The starting design was a nanobody modelled against YhbS, a predicted N-acetyltransferase from Streptococcus. It sat with its CDR2 loop along the target's N-terminal strand and a neighbouring helix, while CDR3 reached over the same region. All structures and binding changes described here came from computation, and none was observed experimentally.

Target sequence: MIRKIRLSDATELHKLNRDCLGYDVPLSLTQNQLEKLMADPHHHFLVAEVDGRVIGYLHAQLYETLYFEPLWNLMALAVSADFQRQGIASDLMVACEALARQAKVAGIRVNSGISRGGAHAFYQKMGYEIRPDQKRFLKRFNDGDDRV

Starting binder sequence: EVQLVESGGGLVQAGGSLRLFCAASGFTLDGALIAWLRQAPGKRREWVAYIYGPIIKDYADSVRDRFTISRDNAKNTVSLQMNSLKPEDTAIYFCAANENVNLDKSEDPDSYEHWGQGTQVTVSS

Predicted starting complex, target first:
């Protein structure tokens, strides 16, 4: 079944992020971010549960500019390898699209890594259109916490 | 005019089963958040389960794995299958709905705008 997220899901979501999306971060980071974002009306989460086990999730965020109508940005879509090809990712996307329509946003956008051919085919099958490529740039601010 | 009418309540022995129905008129269930809530004597109303759209649903921990919420769009009804009933499940069961969906408030009884009259469920030991 697809349901709303609970704070108690953080441990399983942390495992999904590590195992499915390649993010190996402290569990405390996931817990703190989940607690913060669950209170934020601009963030939306759905959880897939089978036999009481959390086996997938979706995270979307409100995306606004000064030059097009609001969208939701798909931040994450992860399904456990043990449950892939059972329609779980499609179910999460269908549920997300239903909520986005209720929120009256103009659509959903997603960025997917250029080497993610399987994910690209999935989004096209779901009716998403390919858009021009973009470069991603990052500058980190590595301030230490050694001030006294 | 939006109306919700519950049915299927009654007296049942512990370990038994009941199926509740909520018939909706004046709107379609397809776009609404529908919930079951219950109120035991002397207690606050509490959320039991909700369903939204084709596949979004959840259950309170106290009823998880014993109760199943489902929707029949052709009959414009929502049902609650209640198995392995316990004396503590004794309550008035209400069907409630919101046409303006907010899942973050789905477990808050005070968030629902439309209510049925309720149906009594009594579980004897």
């Amino acid at each position: 079944m697809i349901r709303k997220i609970r704070l108690s899901d953080a441990t399983e979501l942390h495992k999904l992020n590590r195992d499915c999306l390649g993010y190996d971060v402290p569990l405390s980071l996931t817990q703190n971010q989940l607690e913060k974002l669950m209170a934020d009306p601009h963030h939306h989460f759905l959880v897939a549960e089978v036999d009481g086990r959390v086996i997938g999730y979706l995270h979307a965020q409100l995306y606004e500019t000064l030059y097009f109508e609001p969208l939701w940005n798909l931040m994450a879509l992860a399904v456990s390898a043990d449950f892939q090809r059972q329609g779980i990712a499609s179910d999460l996307m269908v549920a997300c699209e239903a909520l986005a329509r209720q929120a009256k946003v103009a659509g959903i956008r997603v960025n997917s890594g250029i080497s993610r051919g399987g994910a690209h085919a999935f989004y096209q099958k779901m009716g998403y259109e390919i858009r021009p490529d973009q470069k991603r740039f990052l500058k980190r601010f590595n301030d230490g916490d050694d001030r006294v | 005019e939006v109306q919700l009418v519950e049915s299927g309540g009654g007296l049942v022995q512990a370990g038994g089963s009941l199926r509740l129905f909520c018939a909706a008129s004046g709107f379609t269930l397809d776009g609404a958040l529908i919930a079951w809530l219950r109120q035991a004597p002397g207690k606050r109303r509490e959320w039991v389960a909700y369903i939204y759209g084709p596949i979004i649903k959840d259950y309170a921990d106290s009823v998880r794995d014993r109760f199943t919420i489902s929707r029949d769009n052709a009959k414009n009804t929502v049902s609650l299958q209640m198995n392995s009933l316990k004396p503590e499940d004794t309550a008035i069961y209400f069907c409630a709905a919101n046409e303006n969906v907010n899942l973050d408030k789905s477990e808050d009884p005070d968030s629902y705008e439309h209510w049925g009259q309720g149906t009594q469920v009594t579980v004897s030991s």

In CDR2, I55 and K57 formed main-chain hydrogen bonds with target I2, and Y50 bonded to the backbone of target K4. Binder Y52, I56 and L103 covered a nonpolar stretch of the helix made of target A95, A98 and L99. Salt bridges joined binder D58, R64 and E107 to target R6, E49 and K4, respectively. This was the first working design, the best so far on which each variant was built.

The first variant combined Y59L with E107V. Y59 had rested on target M1, and E107 had lain against target K4 and paired with its charge. Predicted stability was about unchanged, and the variant was set aside. L59 only grazed target M1 and R6, V107 found no lasting partner, and binder Y50 lost its hydrogen bond. The contacts did not explain why these losses cost so little.

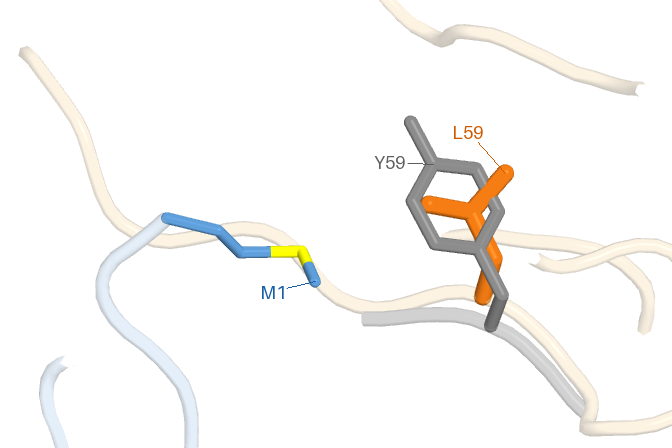
Y59L beside target M1, with the old side chain in gray, the new one in orange and the target in blue. Only one of the repeated predictions is pictured each time, with dashes for its possible hydrogen bonds; the text counts only contacts that most of the models share.

K57D reversed the charge of a residue that lay on target M1 and shared a backbone hydrogen bond with target I2. The substitution was predicted to destabilize the complex. No reliable pose emerged, but a short carboxylate was plausibly a poor replacement for lysine's long aliphatic stem next to a methionine.

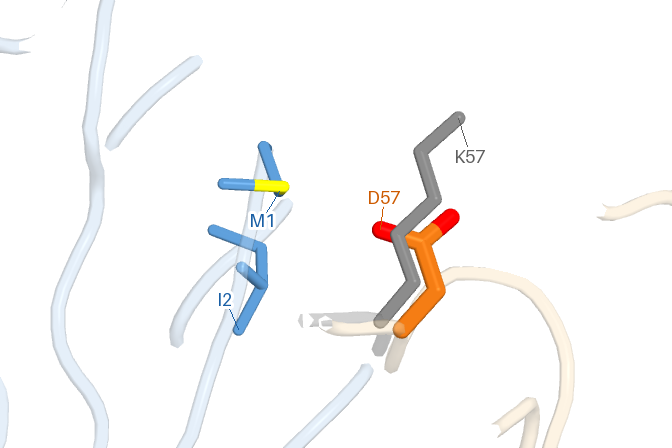
K57D with target M1 and I2.

D58E added one methylene to the CDR2 aspartate that touched target R3 and formed a salt bridge with target R6. The model predicted a less stable complex and could not place the binder with confidence. Since the charge was preserved, the site appeared sensitive to the length or flexibility of the side chain.

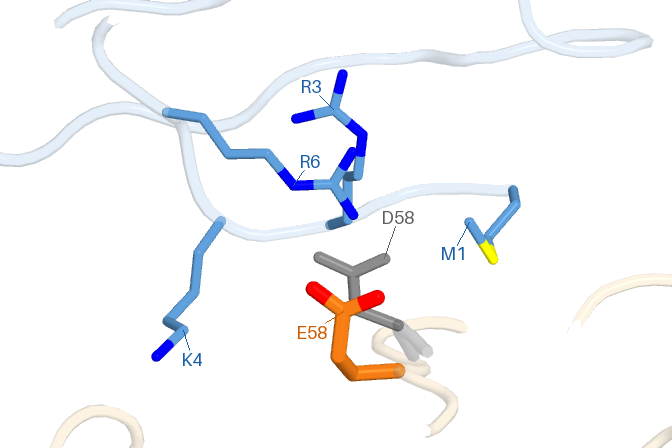
D58E with target M1, R3, K4 and R6.

I55N and K57R were made together in CDR2. Both old residues had bonded to the backbone of target I2, with I55 also touching target I2, D91 and A95, and K57 touching target M1. The pair was predicted to stabilize the complex and entered the working design. R57 kept the lysine's contacts, whereas N55 traded those of isoleucine for a hydrogen bond to the backbone of target D91, and binder P54 settled onto target V94. The loop may have gained a better seat on the helix, although this variant alone could not divide the credit.

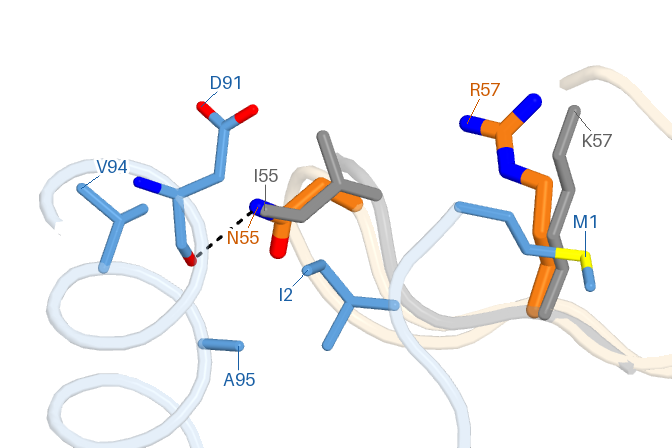
I55N and K57R with target M1, I2, D91, V94 and A95.

R57M then removed the charge from the residue lying along target M1 and I2. It made no appreciable difference to predicted stability, and arginine stayed. Methionine reproduced both the packing and the backbone bond. Taken with K57D, this suggested that a long side chain mattered more here than a positive charge.

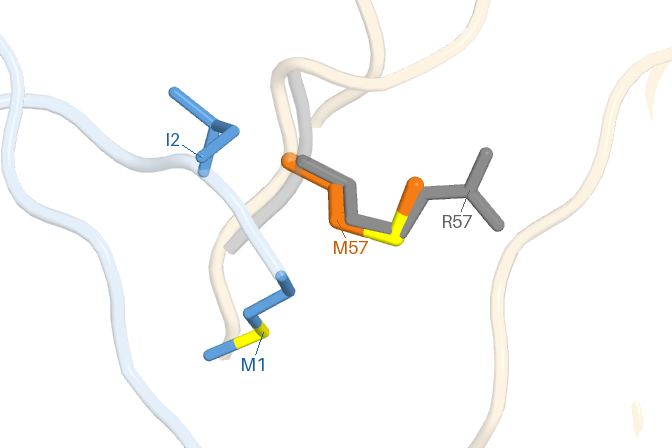
R57M with target M1 and I2.

The next variant carried N55M and Y59E, replacing the asparagine bonded to target D91 and the tyrosine on target M1. The complex was computed to be about as stable as before, so neither was kept. M55 leaned on target D91 and V94 and recovered the main-chain bond to target I2, while E59 made only glancing contact with target M1 and R6. Gains and losses may have cancelled.

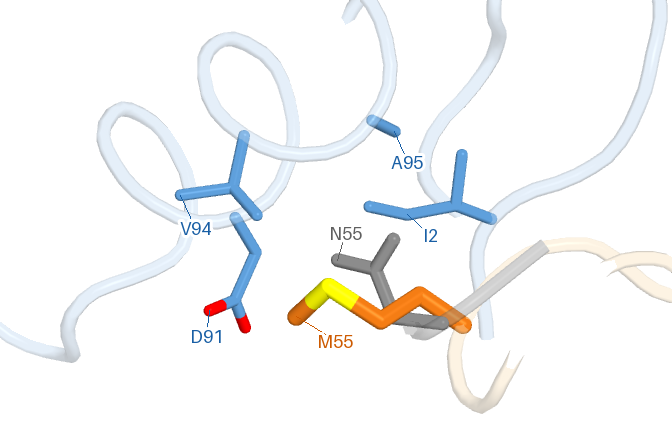
N55M with target I2, D91, V94 and A95.

In CDR3, L103Y put an aromatic ring in place of a leucine that rested on target L99. This was predicted to destabilize the complex. Y103 still reached L99 and added packing and a backbone hydrogen bond with target K4, and binder Y52 picked up target Q102. Binder E107, however, lost its hold on K4, salt bridge included. The larger residue seemed to have gained its contacts at the expense of a more valuable ion pair.

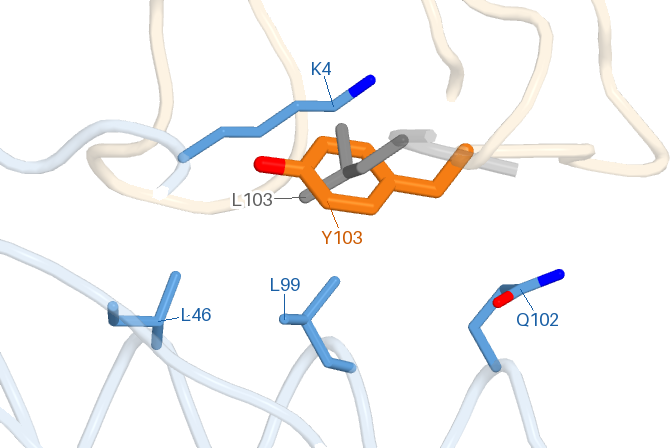
L103Y with target K4, L46, L99 and Q102.

E107D shortened the CDR3 acid that lay against target K4 and paired with its charge. A more stable complex was predicted, and D107 was carried forward. The salt bridge survived, and the backbone of binder D104 gained a hydrogen bond to K4. The shorter side chain probably let the loop close around the lysine more favourably.

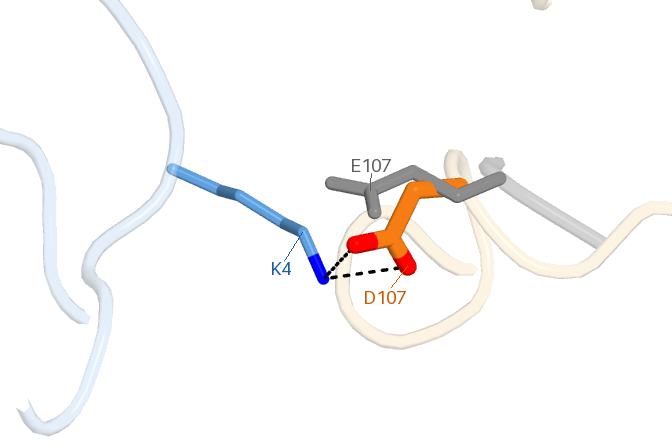
E107D with target K4.

Y52F and D104L each removed a polar group. Y52 had bonded to the backbone of target A98 and touched target L99, while D104 had held target K4 through its own backbone. Together they were predicted to stabilize the complex greatly, and both joined the working design. F52 lay across target A98, L99 and Q102, and L104 kept the bond to K4 while reaching target M38. Better burial of nonpolar surface likely outweighed two electrostatic costs, as target E49 lost its salt bridge with binder R64 and came close to the like charge of binder D58.

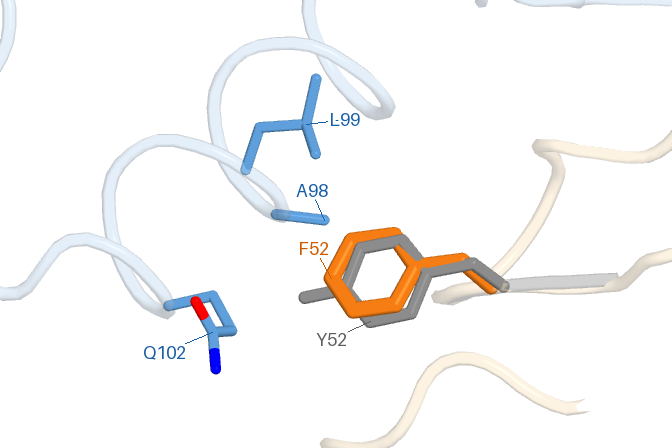
Y52F with target A98, L99 and Q102.

L104F and S106E changed the leucine that engaged target K4 and M38 and a CDR3 serine that only brushed K4. The predicted destabilization was large. F104 scarcely met K4, E106 had no consistent partner, binder L103 came away from target K4 and L99, and binder D107 no longer packed against K4. Either the ring or the added charge could have unseated the loop.

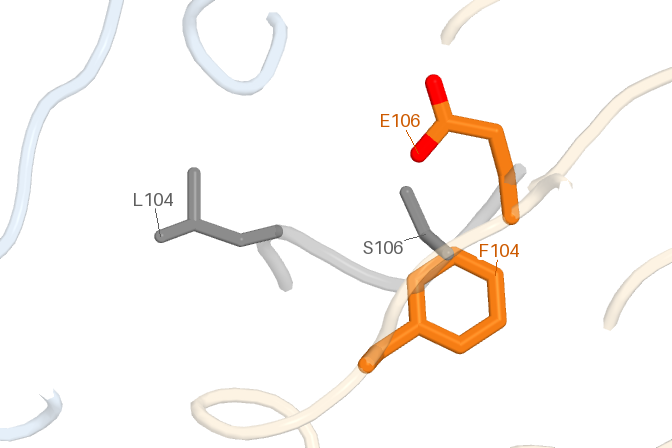
L104F and S106E, with the old binder laid onto the new pose and no target residue near enough to be drawn.

L104V was paired with D107E, shortening the leucine on target M38 and lengthening the acid paired with target K4. The combination was predicted to destabilize the complex. E107 retained the aspartate's contacts, but V104 lost the backbone bond and only skimmed K4 and M38. Valine may have lacked the reach, though glutamate had already been the less favoured acid at 107.

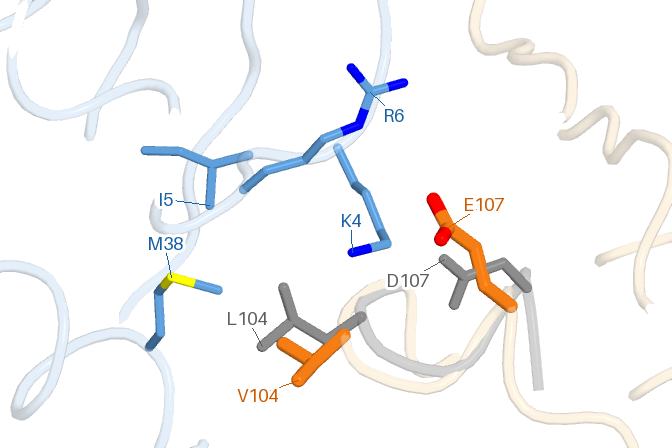
L104V and D107E with target K4, I5, R6 and M38.

N55I restored the original isoleucine in place of the asparagine bonded to target D91. By prediction, this reversion destabilized the complex. I55 touched target I2, D91, V94 and A95, yet the hydrogen bond was gone and binder P54 left V94. This single substitution supported a contribution from N55 itself, perhaps through loop shape, since unbranched methionine had been tolerated in an earlier pair and β-branched isoleucine is more restrictive.

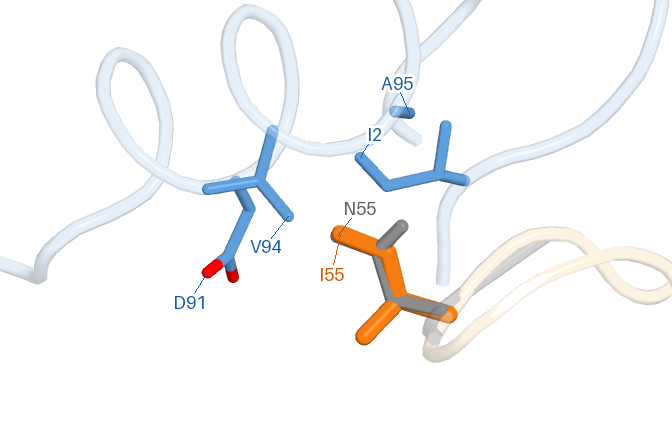
N55I with target I2, D91, V94 and A95.

F52Y and D107E returned two other starting residues, replacing the ring on target A98, L99 and Q102 and the aspartate on target K4. Predicted stability fell. Y52 regained its bond to A98 but gave up Q102, and although E107 kept the salt bridge, K4 lost its contact with binder L103 and its hydrogen bond to binder L104. That bond had first appeared with E107D, which again hinted that acid length positioned the loop, but the hydroxyl's share remained unresolved.

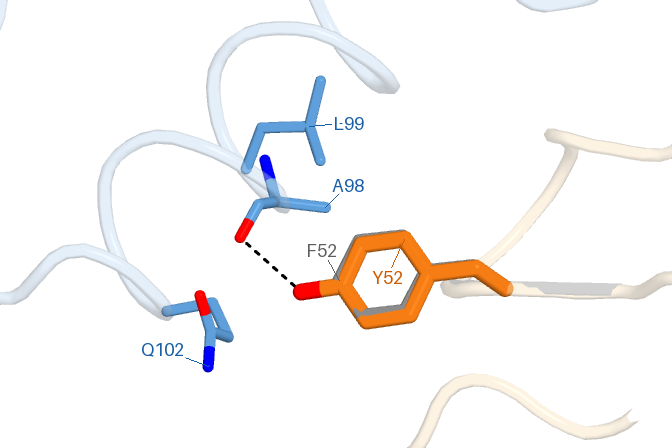
F52Y with target A98, L99 and Q102.

V101S and L104W altered the CDR3 residues resting on target Q102 and M38, respectively. They were predicted to destabilize the complex severely. S101 still touched Q102 and W104 kept the backbone bond to target K4, but the M38 contact vanished, and binder Y50 and D107 stopped packing against K4. As with phenylalanine, a bulky ring at 104 may have fitted poorly, though the serine could also have contributed.

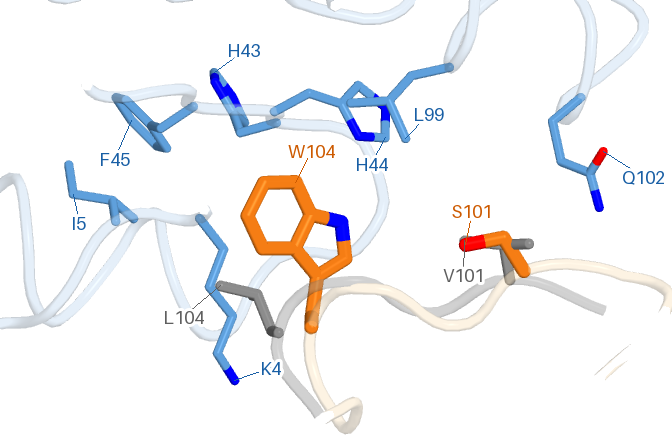
V101S and L104W with target K4, I5, H43, H44, F45, L99 and Q102.

F52L and R57K replaced the ring spanning target A98, L99 and Q102 and the arginine along target M1 and I2. The resulting complex was computed to be less stable. L52 reached only L99, and K57 kept its backbone bond without resting on M1. A new contact between binder P54 and target A98 apparently did not make up for the reduced coverage.

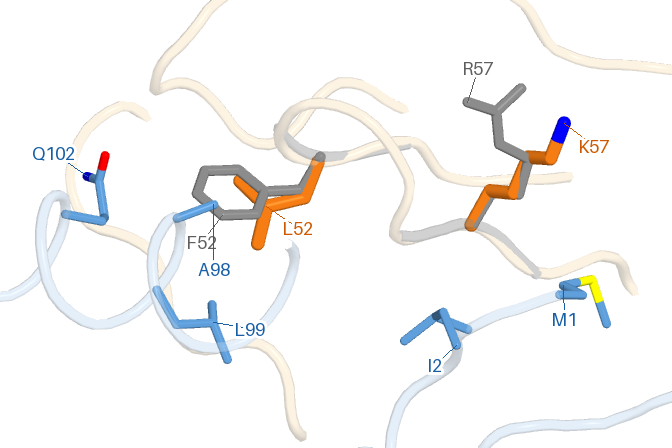
F52L and R57K with target M1, I2, A98, L99 and Q102.

Y50R and R57G changed the CDR2 tyrosine that lay on target K4 and bonded to its backbone, along with the arginine beside target M1 and I2. The model predicted strong destabilization and gave no dependable pose. An arginine near K4 could have been repelled, and glycine would have removed the packing on M1 while loosening the paired backbone.

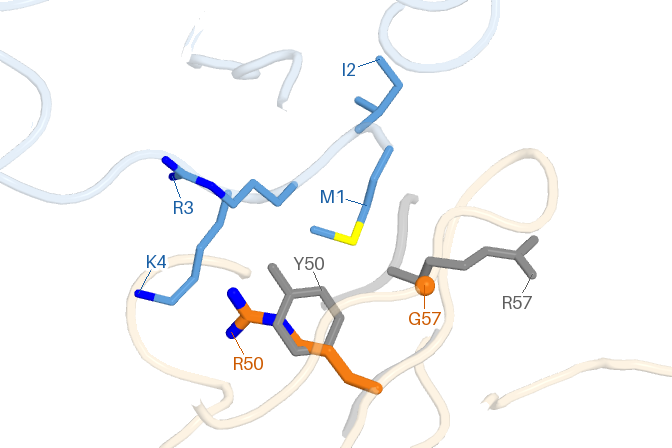
Y50R and R57G laid onto the earlier design's pose, with target M1, I2, R3 and K4.

F52L was also combined with I56Y. F52 had covered target A98, L99 and Q102, and its CDR2 neighbour I56 had nestled among target L46, A95 and L99. This variant was predicted to destabilize the complex sharply. Its placement was too uncertain to assign contacts, but tyrosine may have been too large for the isoleucine's niche, compounding any cost of losing the ring at 52.

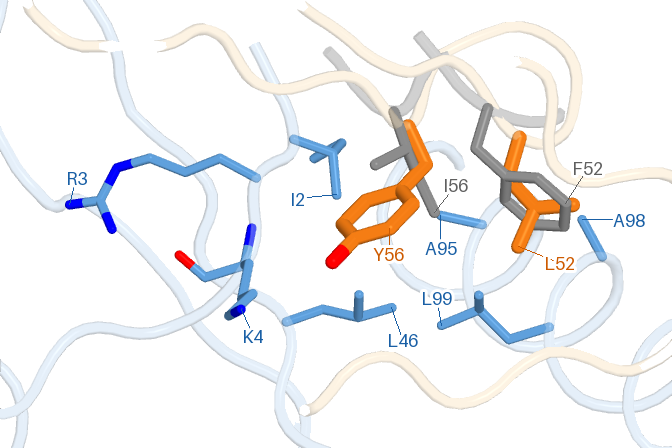
F52L and I56Y with target I2, R3, K4, L46, A95, A98 and L99.

The best design overall therefore carried Y52F, I55N, K57R, D104L and E107D. Its interface was modelled with confidence, and its complex was predicted to be far more stable than the starting one.

Final binder sequence: EVQLVESGGGLVQAGGSLRLFCAASGFTLDGALIAWLRQAPGKRREWVAYIFGPNIRDYADSVRDRFTISRDNAKNTVSLQMNSLKPEDTAIYFCAANENVNLLKSDDPDSYEHWGQGTQVTVSS

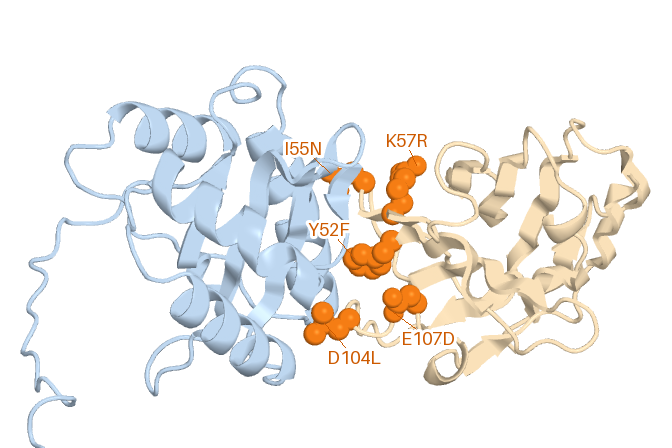
The whole final complex, with the target in pale blue, the binder in pale orange and the side chains that differ from the start as orange spheres.

Against the target helix, the predictions favoured closely fitted nonpolar side chains: binder F52 over target A98, L99 and Q102, binder I56 among target L46, A95 and L99, and binder L103 on L99. At the edge of that patch they preferred asparagine to isoleucine at binder position 55, where it bonded to target D91. Along the N-terminal strand they favoured a long side chain such as arginine or methionine at binder position 57, and aspartate at 58 to pair with target R6. Target K4 was best enclosed by binder Y50, L103, L104 and a short acid at 107, with L104 also reaching target M38.

The predictions argued against aspartate at binder position 57, glutamate in place of aspartate at 58 or 107, and tyrosine at 103. On the weaker evidence of paired substitutions, they also discouraged aromatic rings or valine at 104, leucine at 52, tyrosine at 56, arginine at 50 and glycine at 57. In general they favoured side chains sized to leave their neighbours' contacts intact over those that merely touched more of the target.